A surface that mixes charged side chains with exposed hydrophobic ones poses an awkward chemical problem: a binder has to cover the greasy parts while replacing the water it strips from the polar groups beside them. The site on this DUF2187 domain-containing protein from Secundilactobacillus was such a surface, assembled from strands, loops and short helical stretches. The binder was a nanobody.

Target sequence: MNIGDEVSFKLDGESFTGFIDKAYQNSYMVTFKADNPEIVDKYHDRVVINNKKLTLIKAAPQPEVDPEADDSSEDEEK

Starting nanobody: QVQLVESGGGLVQAGGSLRLSCAASGLTDDYYTTAWFRRAPGKEREFVAAIRYNGDDTYYADSVKGRFTISRDHAKNTVSLQMNSLRPEDTAVYYCAAGANLAYDGFPDASNYDYWGQGTRVTVSA

Modelled complex:
């Protein structure tokens, strides 16, 4: 998982989706939006969650890595 | 710039008490976690206790439950650790740390904390 990836997770039994903003050794900071006042009061719009409790929904686009890596055999085969 | 300054360490006999304080400056986000970690000579850092800024959720290492109490003074922007029934194995340098808003199971992981104080020494004599 990388910065910008969209992930799903649970907080206090409720499910959310959000985006990875920062990496830690065993966790990610995820930004998200909640409507539940208890969640908003406790977590606001960001929370650090263990890697094992995150599920990838959508990988972020690969930005500024434009090595002739698109000339790589991987792209030619696909 | 974020700074954390610990105070209140010293020498105390076993069975005694000390109160540590952590003064924070430069923290502009009201959604952070403050924790105490400790390091005995020749050992790795060990989690002691943590407290969330909002809601005052607390979490304690098993070795200190019932003896230590973490609390926050919002007006002074300080976090305190009241240490009672001290034992020689509590001897360590105690560090204050601050990090982003954590899910509960993240409190003990030192790698989740962005800012660290320089530490205050506690010595508990037999």
């Amino acid at each position: 998982m990388n910065i910008g990836d969209e992930v799903s997770f649970k907080l206090d039994g409720e499910s959310f989706t959000g985006f990875i903003d920062k990496a830690y050794q065993n966790s990610y900071m995820v930004t998200f939006k909640a409507d539940n006042p208890e969640i908003v009061d406790k977590y606001h719009d960001r929370v650090v969650i263990n890697n094992k409790k995150l599920t990838l929904i959508k990988a972020a686009p690969q930005p500024e890595v434009d090595p002739e890596a698109d000339d790589s055999s991987e792209d030619e085969e696909k | 710039q974020v700074q954390l300054v610990e105070s209140g360490g010293g020498l105390v006999q076993a069975g005694g008490s000390l109160r540590l304080s952590c003064a924070a400056s430069g923290l502009t986000d009201d959604y952070y976690t403050t924790a105490w970690f400790r390091r005995a000579p020749g050992k790795e850092r060990e989690f002691v206790a943590a407290i969330r800024y909002n809601g005052d959720d607390t979490y304690y290492a098993d070795s200190v439950k019932g003896r230590f109490t973490i609390s926050r003074d919002h007006a002074k922007n300080t976090v305190s650790l009241q240490m009672n029934s001290l034992r020689p194995e509590d001897t360590a340098v105690y560090y204050c740390a601050a990090g982003a808003n954590l899910a509960y199971d993240g409190f003990p992981d030192a790698s989740n904390y962005d800012y660290w104080g320089q530490g205050t020494r506690v010595t508990v004599s037999a």

Every structure and every effect on binding described here was computed, with nothing measured at the bench. Residues are numbered sequentially along each chain, without an antibody numbering scheme. Each mutant was compared with the parent sequence, meaning the best design up to that point.

## D105W

Asp105, in the binder's CDR3, lay against the target's helical Lys53 and formed a salt bridge with it. With tryptophan there, predicted affinity fell sharply. The mutant could not be placed reliably on the target, but trading a charge partner for a bulky ring was a plausible cause.

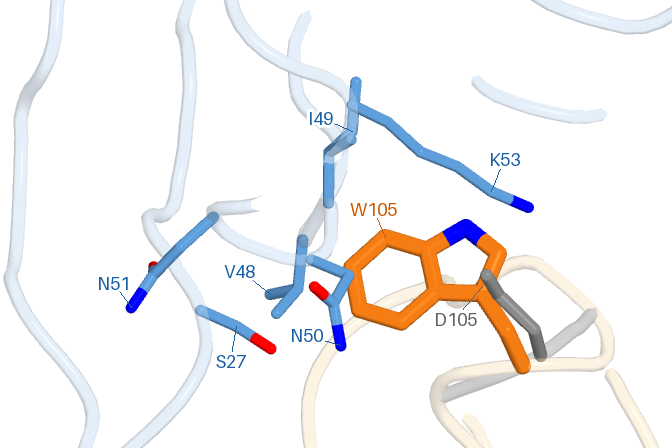
D105W superposed on the parent pose near target Asn50 and Lys53, with the old side chain gray, the new one orange and target residues blue. The close-ups each come from a single predicted structure, whose polar contacts are dashed; the text goes by what most predictions agree on, which may be fewer bonds.

## Y31H

In CDR1, Tyr31 rested against target Lys42, Tyr43 and His44. Histidine left predicted affinity essentially unchanged, and tyrosine was kept. The smaller ring touched only His44, suggesting that the other contacts contributed little.

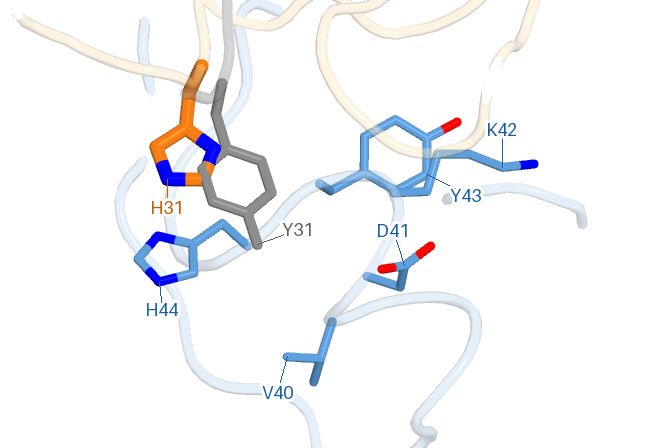
Y31H beside target Lys42, Tyr43 and His44.

## S111I

Ser111 of CDR3 sat against Gln25 in a target loop. Predicted affinity fell steeply when it became isoleucine. No dependable binding mode emerged; a branched hydrophobic side chain may have been too large for this polar spot.

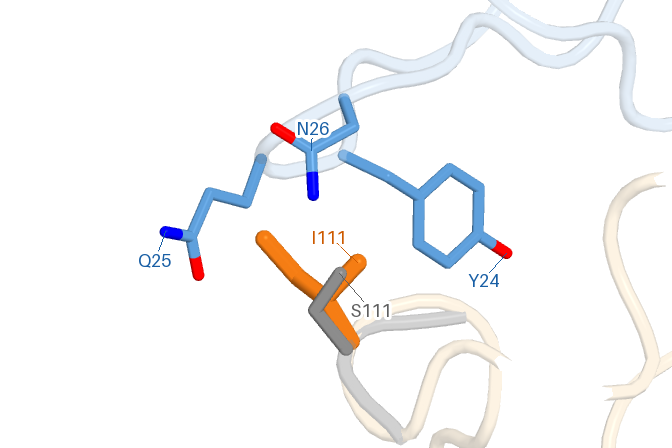
S111I overlaid on the parent pose, with target Tyr24, Gln25 and Asn26.

## N101F/S111D

Both substitutions lay in CDR3. Asn101 hydrogen-bonded to the backbone of target Lys42 and Tyr43, leaned on Tyr43 and paired its own main chain with Val48, while Ser111 touched Gln25. Predicted affinity fell. The geometry was uncertain, and either the lost amide or the added charge could have been responsible.

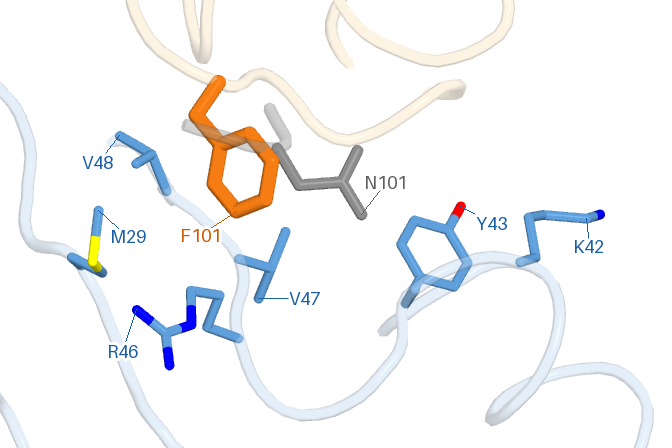
N101F among target Lys42, Tyr43, Arg46 and Val48.

## R52D/N54I

In CDR2, Arg52 contacted target Lys42, and Asn54 hydrogen-bonded to the backbone of target Asp41. Replacing them with aspartate and isoleucine made predicted affinity fall. There was no trustworthy complex to inspect, although isoleucine lacks a hydrogen-bonding side chain and aspartate has far less reach than arginine.

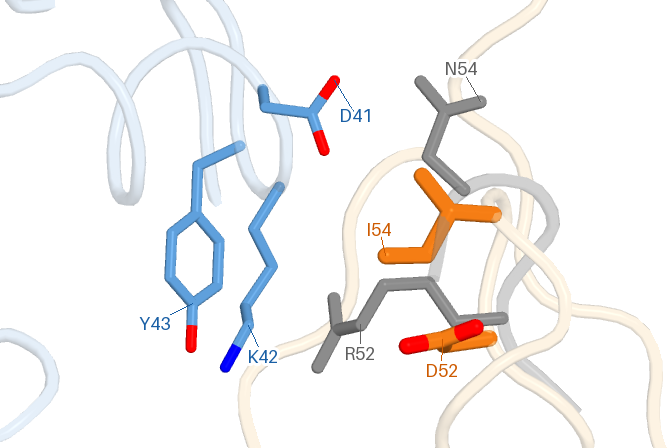
R52D/N54I placed on the parent pose beside target Asp41, Lys42 and Tyr43.

## Y31Q

Glutamine replaced the CDR1 tyrosine that lay across target Lys42, Tyr43 and His44. Predicted affinity held about level, so the parent sequence stayed. Gln31 hydrogen-bonded to target His44 and touched both it and Arg46, while binder Asp105 lost its packing against target Lys53. Position 31 appeared fairly tolerant.

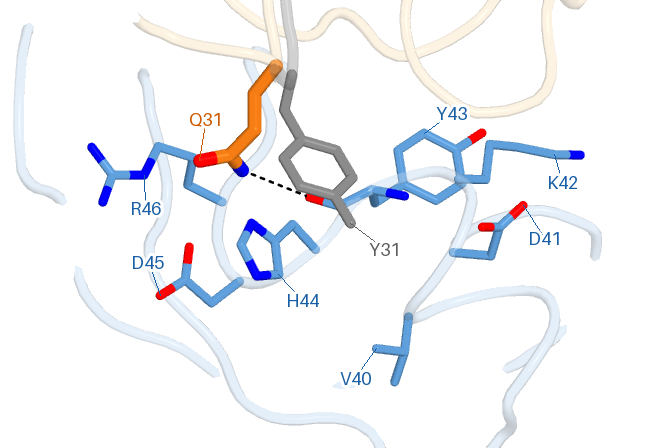
Y31Q with target Lys42, Tyr43, His44 and Arg46.

## D114I

Asp114, late in CDR3, made a salt bridge to target Lys22 and a hydrogen bond to Tyr24. Isoleucine brought a fall in predicted affinity. The model did not settle on an orientation, but a hydrocarbon side chain could supply neither interaction, which probably explained the loss.

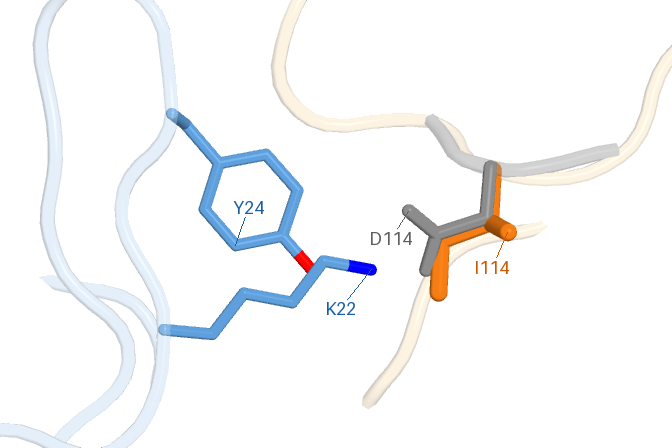
D114I superposed on the parent pose next to target Lys22 and Tyr24.

## N101I/D105N

This mutant altered two CDR3 contacts, the bonds from Asn101 to the backbone of target Lys42 and Tyr43 and the salt bridge from Asp105 to target Lys53. Predicted affinity fell a long way. Without a reliable structure, the likely costs of removing the amide and neutralizing the acid could not be examined, and the pairing left their shares unknown.

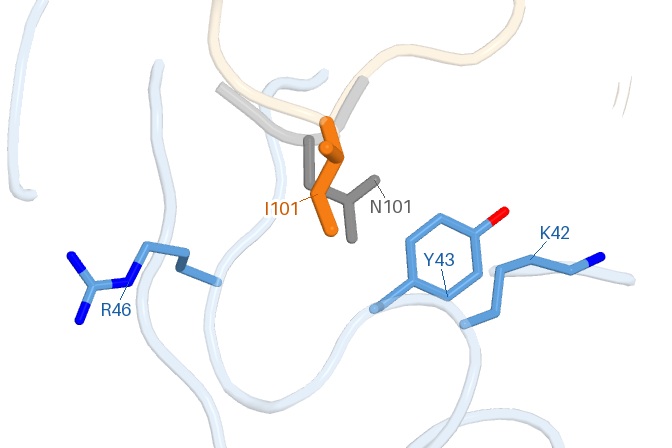
N101I overlaid on the parent pose, with target Lys42, Tyr43 and Arg46.

## G106T

Gly106 in CDR3 had no consistent contact with the target. With threonine in its place, predicted affinity rose greatly, and this mutant became the parent sequence. Thr106 packed against Ile49 and Asn50 on a target strand. It probably filled unused space, and its branched side chain may also have stiffened the loop.

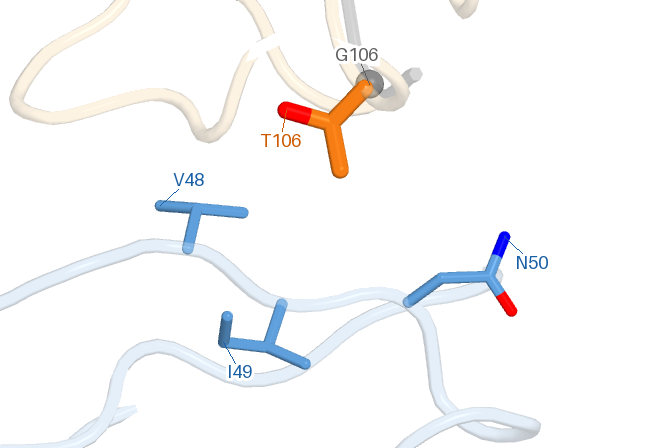
G106T alongside target Val48, Ile49 and Asn50.

## N54I/N101Y

In the new parent sequence, CDR3 Asn101 bonded to the backbone of target Tyr43 and Arg46, and CDR2 Asn54 to that of Asp41. Predicted affinity fell when they became tyrosine and isoleucine, respectively. Tyr101 lay against target Tyr43, His44 and Arg46 and kept the main-chain bond to Val48, while Ile54 only grazed Asp41. At target Lys42, binder Arg52 gained a backbone hydrogen bond but binder Asp57 lost its salt bridge. The added packing apparently did not repay the polar losses.

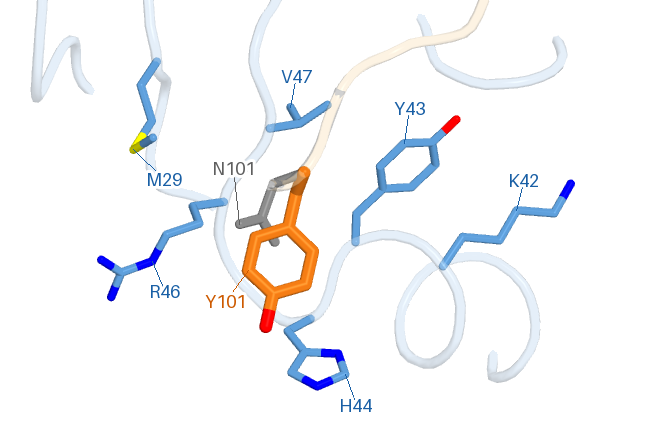
N101Y near target Tyr43, His44 and Arg46.

## L102D

Leu102 of CDR3 covered Val48 on the target strand. On changing it to aspartate, predicted affinity fell heavily. No convincing complex was obtained, consistent with the cost of pressing a carboxylate against a hydrophobic side chain.

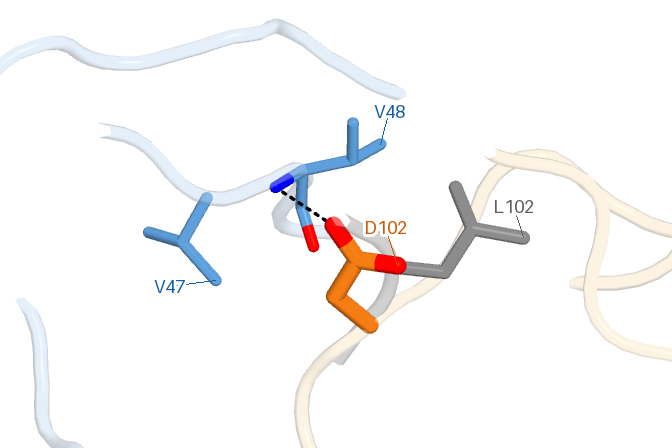
L102D with target Val47 and Val48.

## N101Y/T106D

Here tyrosine replaced binder Asn101, which held the backbone of target Tyr43 and Arg46, and aspartate replaced Thr106, which met target Ile49 and Asn50. The fall in predicted affinity was large. The nanobody adopted a different pose, with Asp106 bridging to target Lys53. Tyr101 touched target Leu11, Tyr43, Val47 and Ile49, hydrogen-bonded to Asp12 and retained the Val48 pairing. Losing the threonine's packing may have mattered, but the rearrangement obscured individual effects.

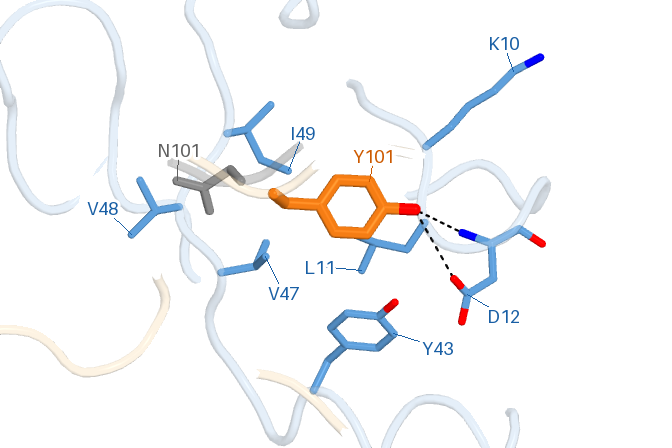
N101Y with the old binder laid onto the new pose, near target Leu11, Asp12, Tyr43 and Ile49.

## N101Y/S111G

The same tyrosine substitution, removing Asn101's side-chain bonds to the target backbone, was combined with glycine at binder Ser111, the neighbor of target Gln25. Predicted affinity fell markedly. Tyr101 contacted target Tyr43, His44 and Arg46, Gly111 scarcely reached Tyr24 and Gln25, and binder Asn112 gained packing against target Val48. Lost hydrogen bonds and a looser CDR3 could both have contributed.

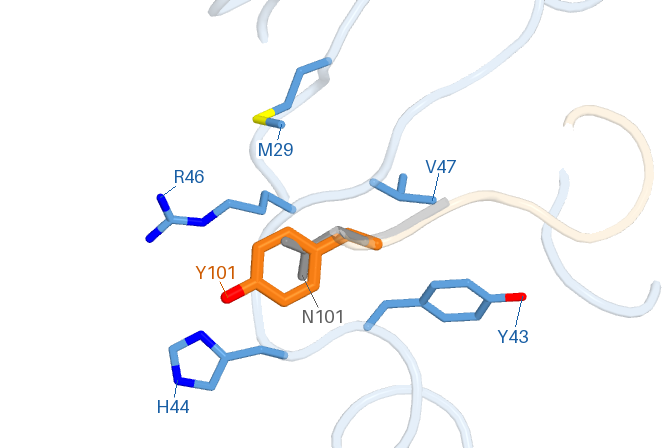
N101Y among target Met29, Tyr43, His44 and Arg46.

## A100Y/N101V

In CDR3, Ala100 only brushed target Met29 and Val48, next to Asn101 and its bonds to the target backbone. With tyrosine and valine at these positions, predicted affinity fell far below that of the parent sequence. The binding mode was unresolved, so crowding by the ring and loss of the amide remained only possibilities.

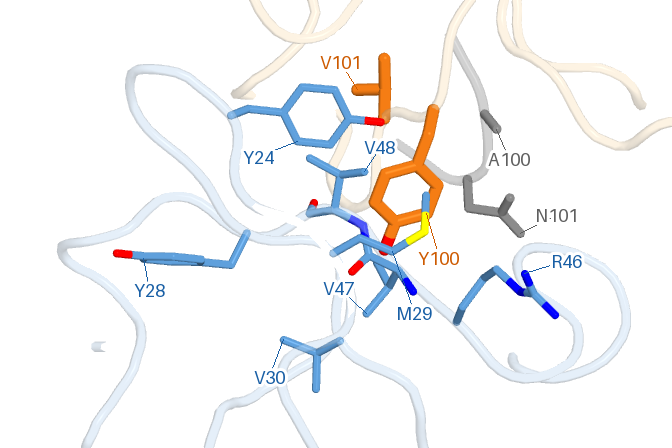
A100Y/N101V placed on the parent pose near target Met29, Arg46 and Val48.

## T34M/N101R

Methionine replaced CDR1 Thr34, which had no persistent target contact, and arginine replaced Asn101 at the backbone of target Tyr43 and Arg46. Predicted affinity rose, and both substitutions were carried forward. Arg101 kept the backbone bonds to Tyr43 and Val48, formed a salt bridge with target Asp45 and lay against Arg46 despite their like charges. Binder Asp114 lost packing against target Tyr24. The new charge pair may have helped, though an indirect effect of Met34, which also made no steady contact, could not be excluded.

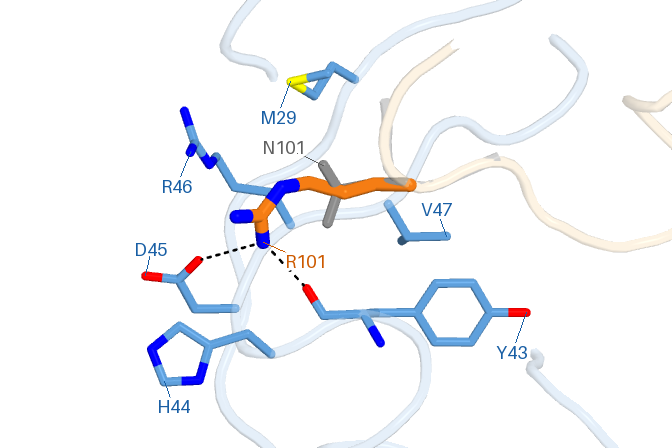
N101R beside target Tyr43, Asp45 and Arg46.

## A100E/R101N

Binder Ala100, in slight contact with target Met29 and Val48, became glutamate, while Arg101, the partner of target Asp45, returned to asparagine. A rise in predicted affinity made this the parent sequence. Glu100 formed a salt bridge with target Arg46. Asn101 bonded to the backbone of Tyr43 and Arg46, and also packed against and hydrogen-bonded to the Arg46 side chain. Binder Asp114 regained its packing against target Tyr24. Together the substitutions probably suited Arg46 better, offering an opposite charge in place of a like one.

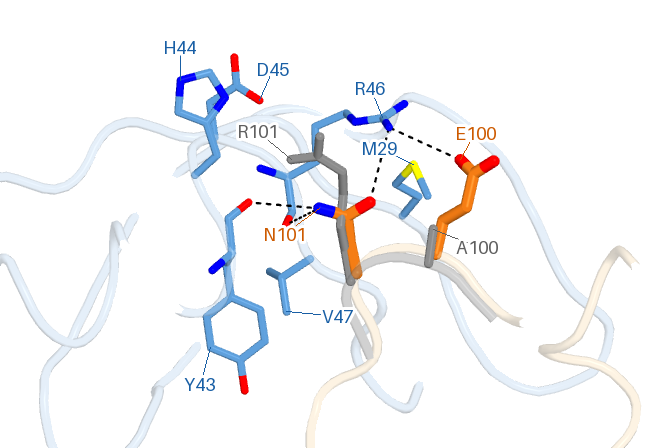
A100E/R101N with target Met29, Tyr43, Asp45 and Arg46.

## R52W

By now CDR2 Arg52 lay against target Lys42 and Tyr43 and hydrogen-bonded to the latter. Predicted affinity fell sharply with tryptophan. The ring preserved both packing contacts but not the hydrogen bond, suggesting that arginine's polar tip or flexibility mattered beyond its bulk.

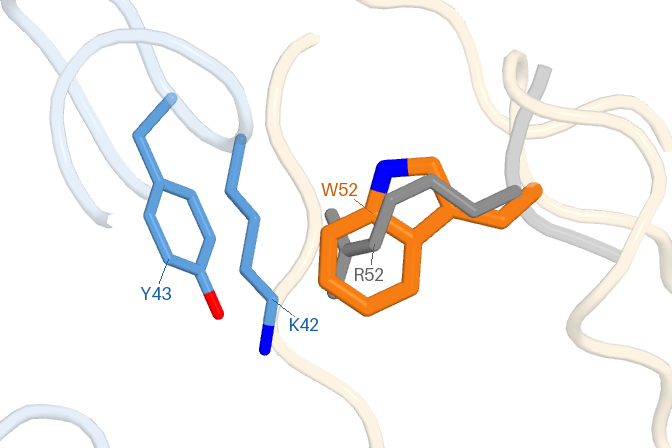
R52W next to target Lys42 and Tyr43.

## L102V

Valine shortened the CDR3 leucine that rested on target Val48. Predicted affinity fell steeply. Val102 made only glancing contact with target Tyr43 and Val48, so this position seemed to need reach as well as hydrophobicity.

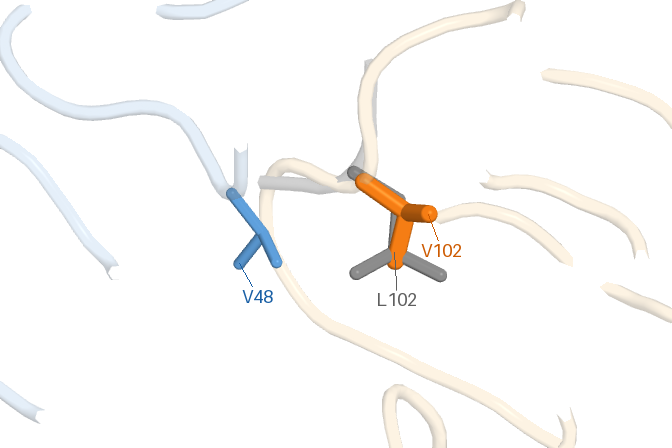
L102V beside target Val48.

## What the predictions favored

The best design overall came from the A100E/R101N mutant. It differed from the start by T34M/A100E/G106T, and had a much higher predicted affinity and a confidently modelled interface.

Final nanobody: QVQLVESGGGLVQAGGSLRLSCAASGLTDDYYTMAWFRRAPGKEREFVAAIRYNGDDTYYADSVKGRFTISRDHAKNTVSLQMNSLRPEDTAVYYCAAGENLAYDTFPDASNYDYWGQGTRVTVSA

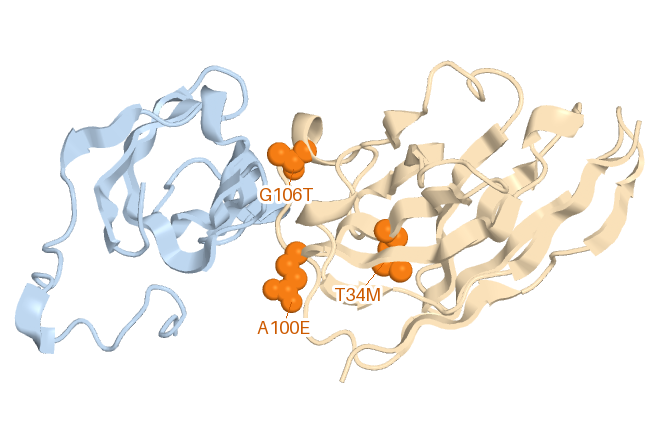
The final complex, with the target pale blue, the binder pale orange and side chains that differ from the start as orange spheres.

The predictions favored a CDR3 laid along the target strand, with the main chain of binder residues 101 and 103 bonded to Val48. Around that pairing, the preferred side chains were a leucine at 102 to cover Val48 and a compact threonine at 106 against Ile49 and Asn50. Binder Glu100 and Asn101 together complemented target Arg46 and the nearby backbone. Position 101 was never changed alone, but the favored designs had a side chain there that hydrogen-bonded to the backbone of target Tyr43.

Farther out, the best model placed binder acids opposite target lysines: Asp57 at Lys42, Asp105 at Lys53 and Asp114 at Lys22. It kept binder Arg52 against target Tyr43 and a small, polar Ser111 at target Gln25. Binder Asp109 and Asn112 bonded to target Asn26 and Ser27, though they, like Asp57, were never varied. Position 31 tolerated histidine and glutamine. The computed results argued against replacing the paired acids with hydrophobic residues, shortening or charging Leu102, and putting hydrophobic bulk at 52 or 111, and they disfavored every combination with an aromatic or aliphatic residue at 101.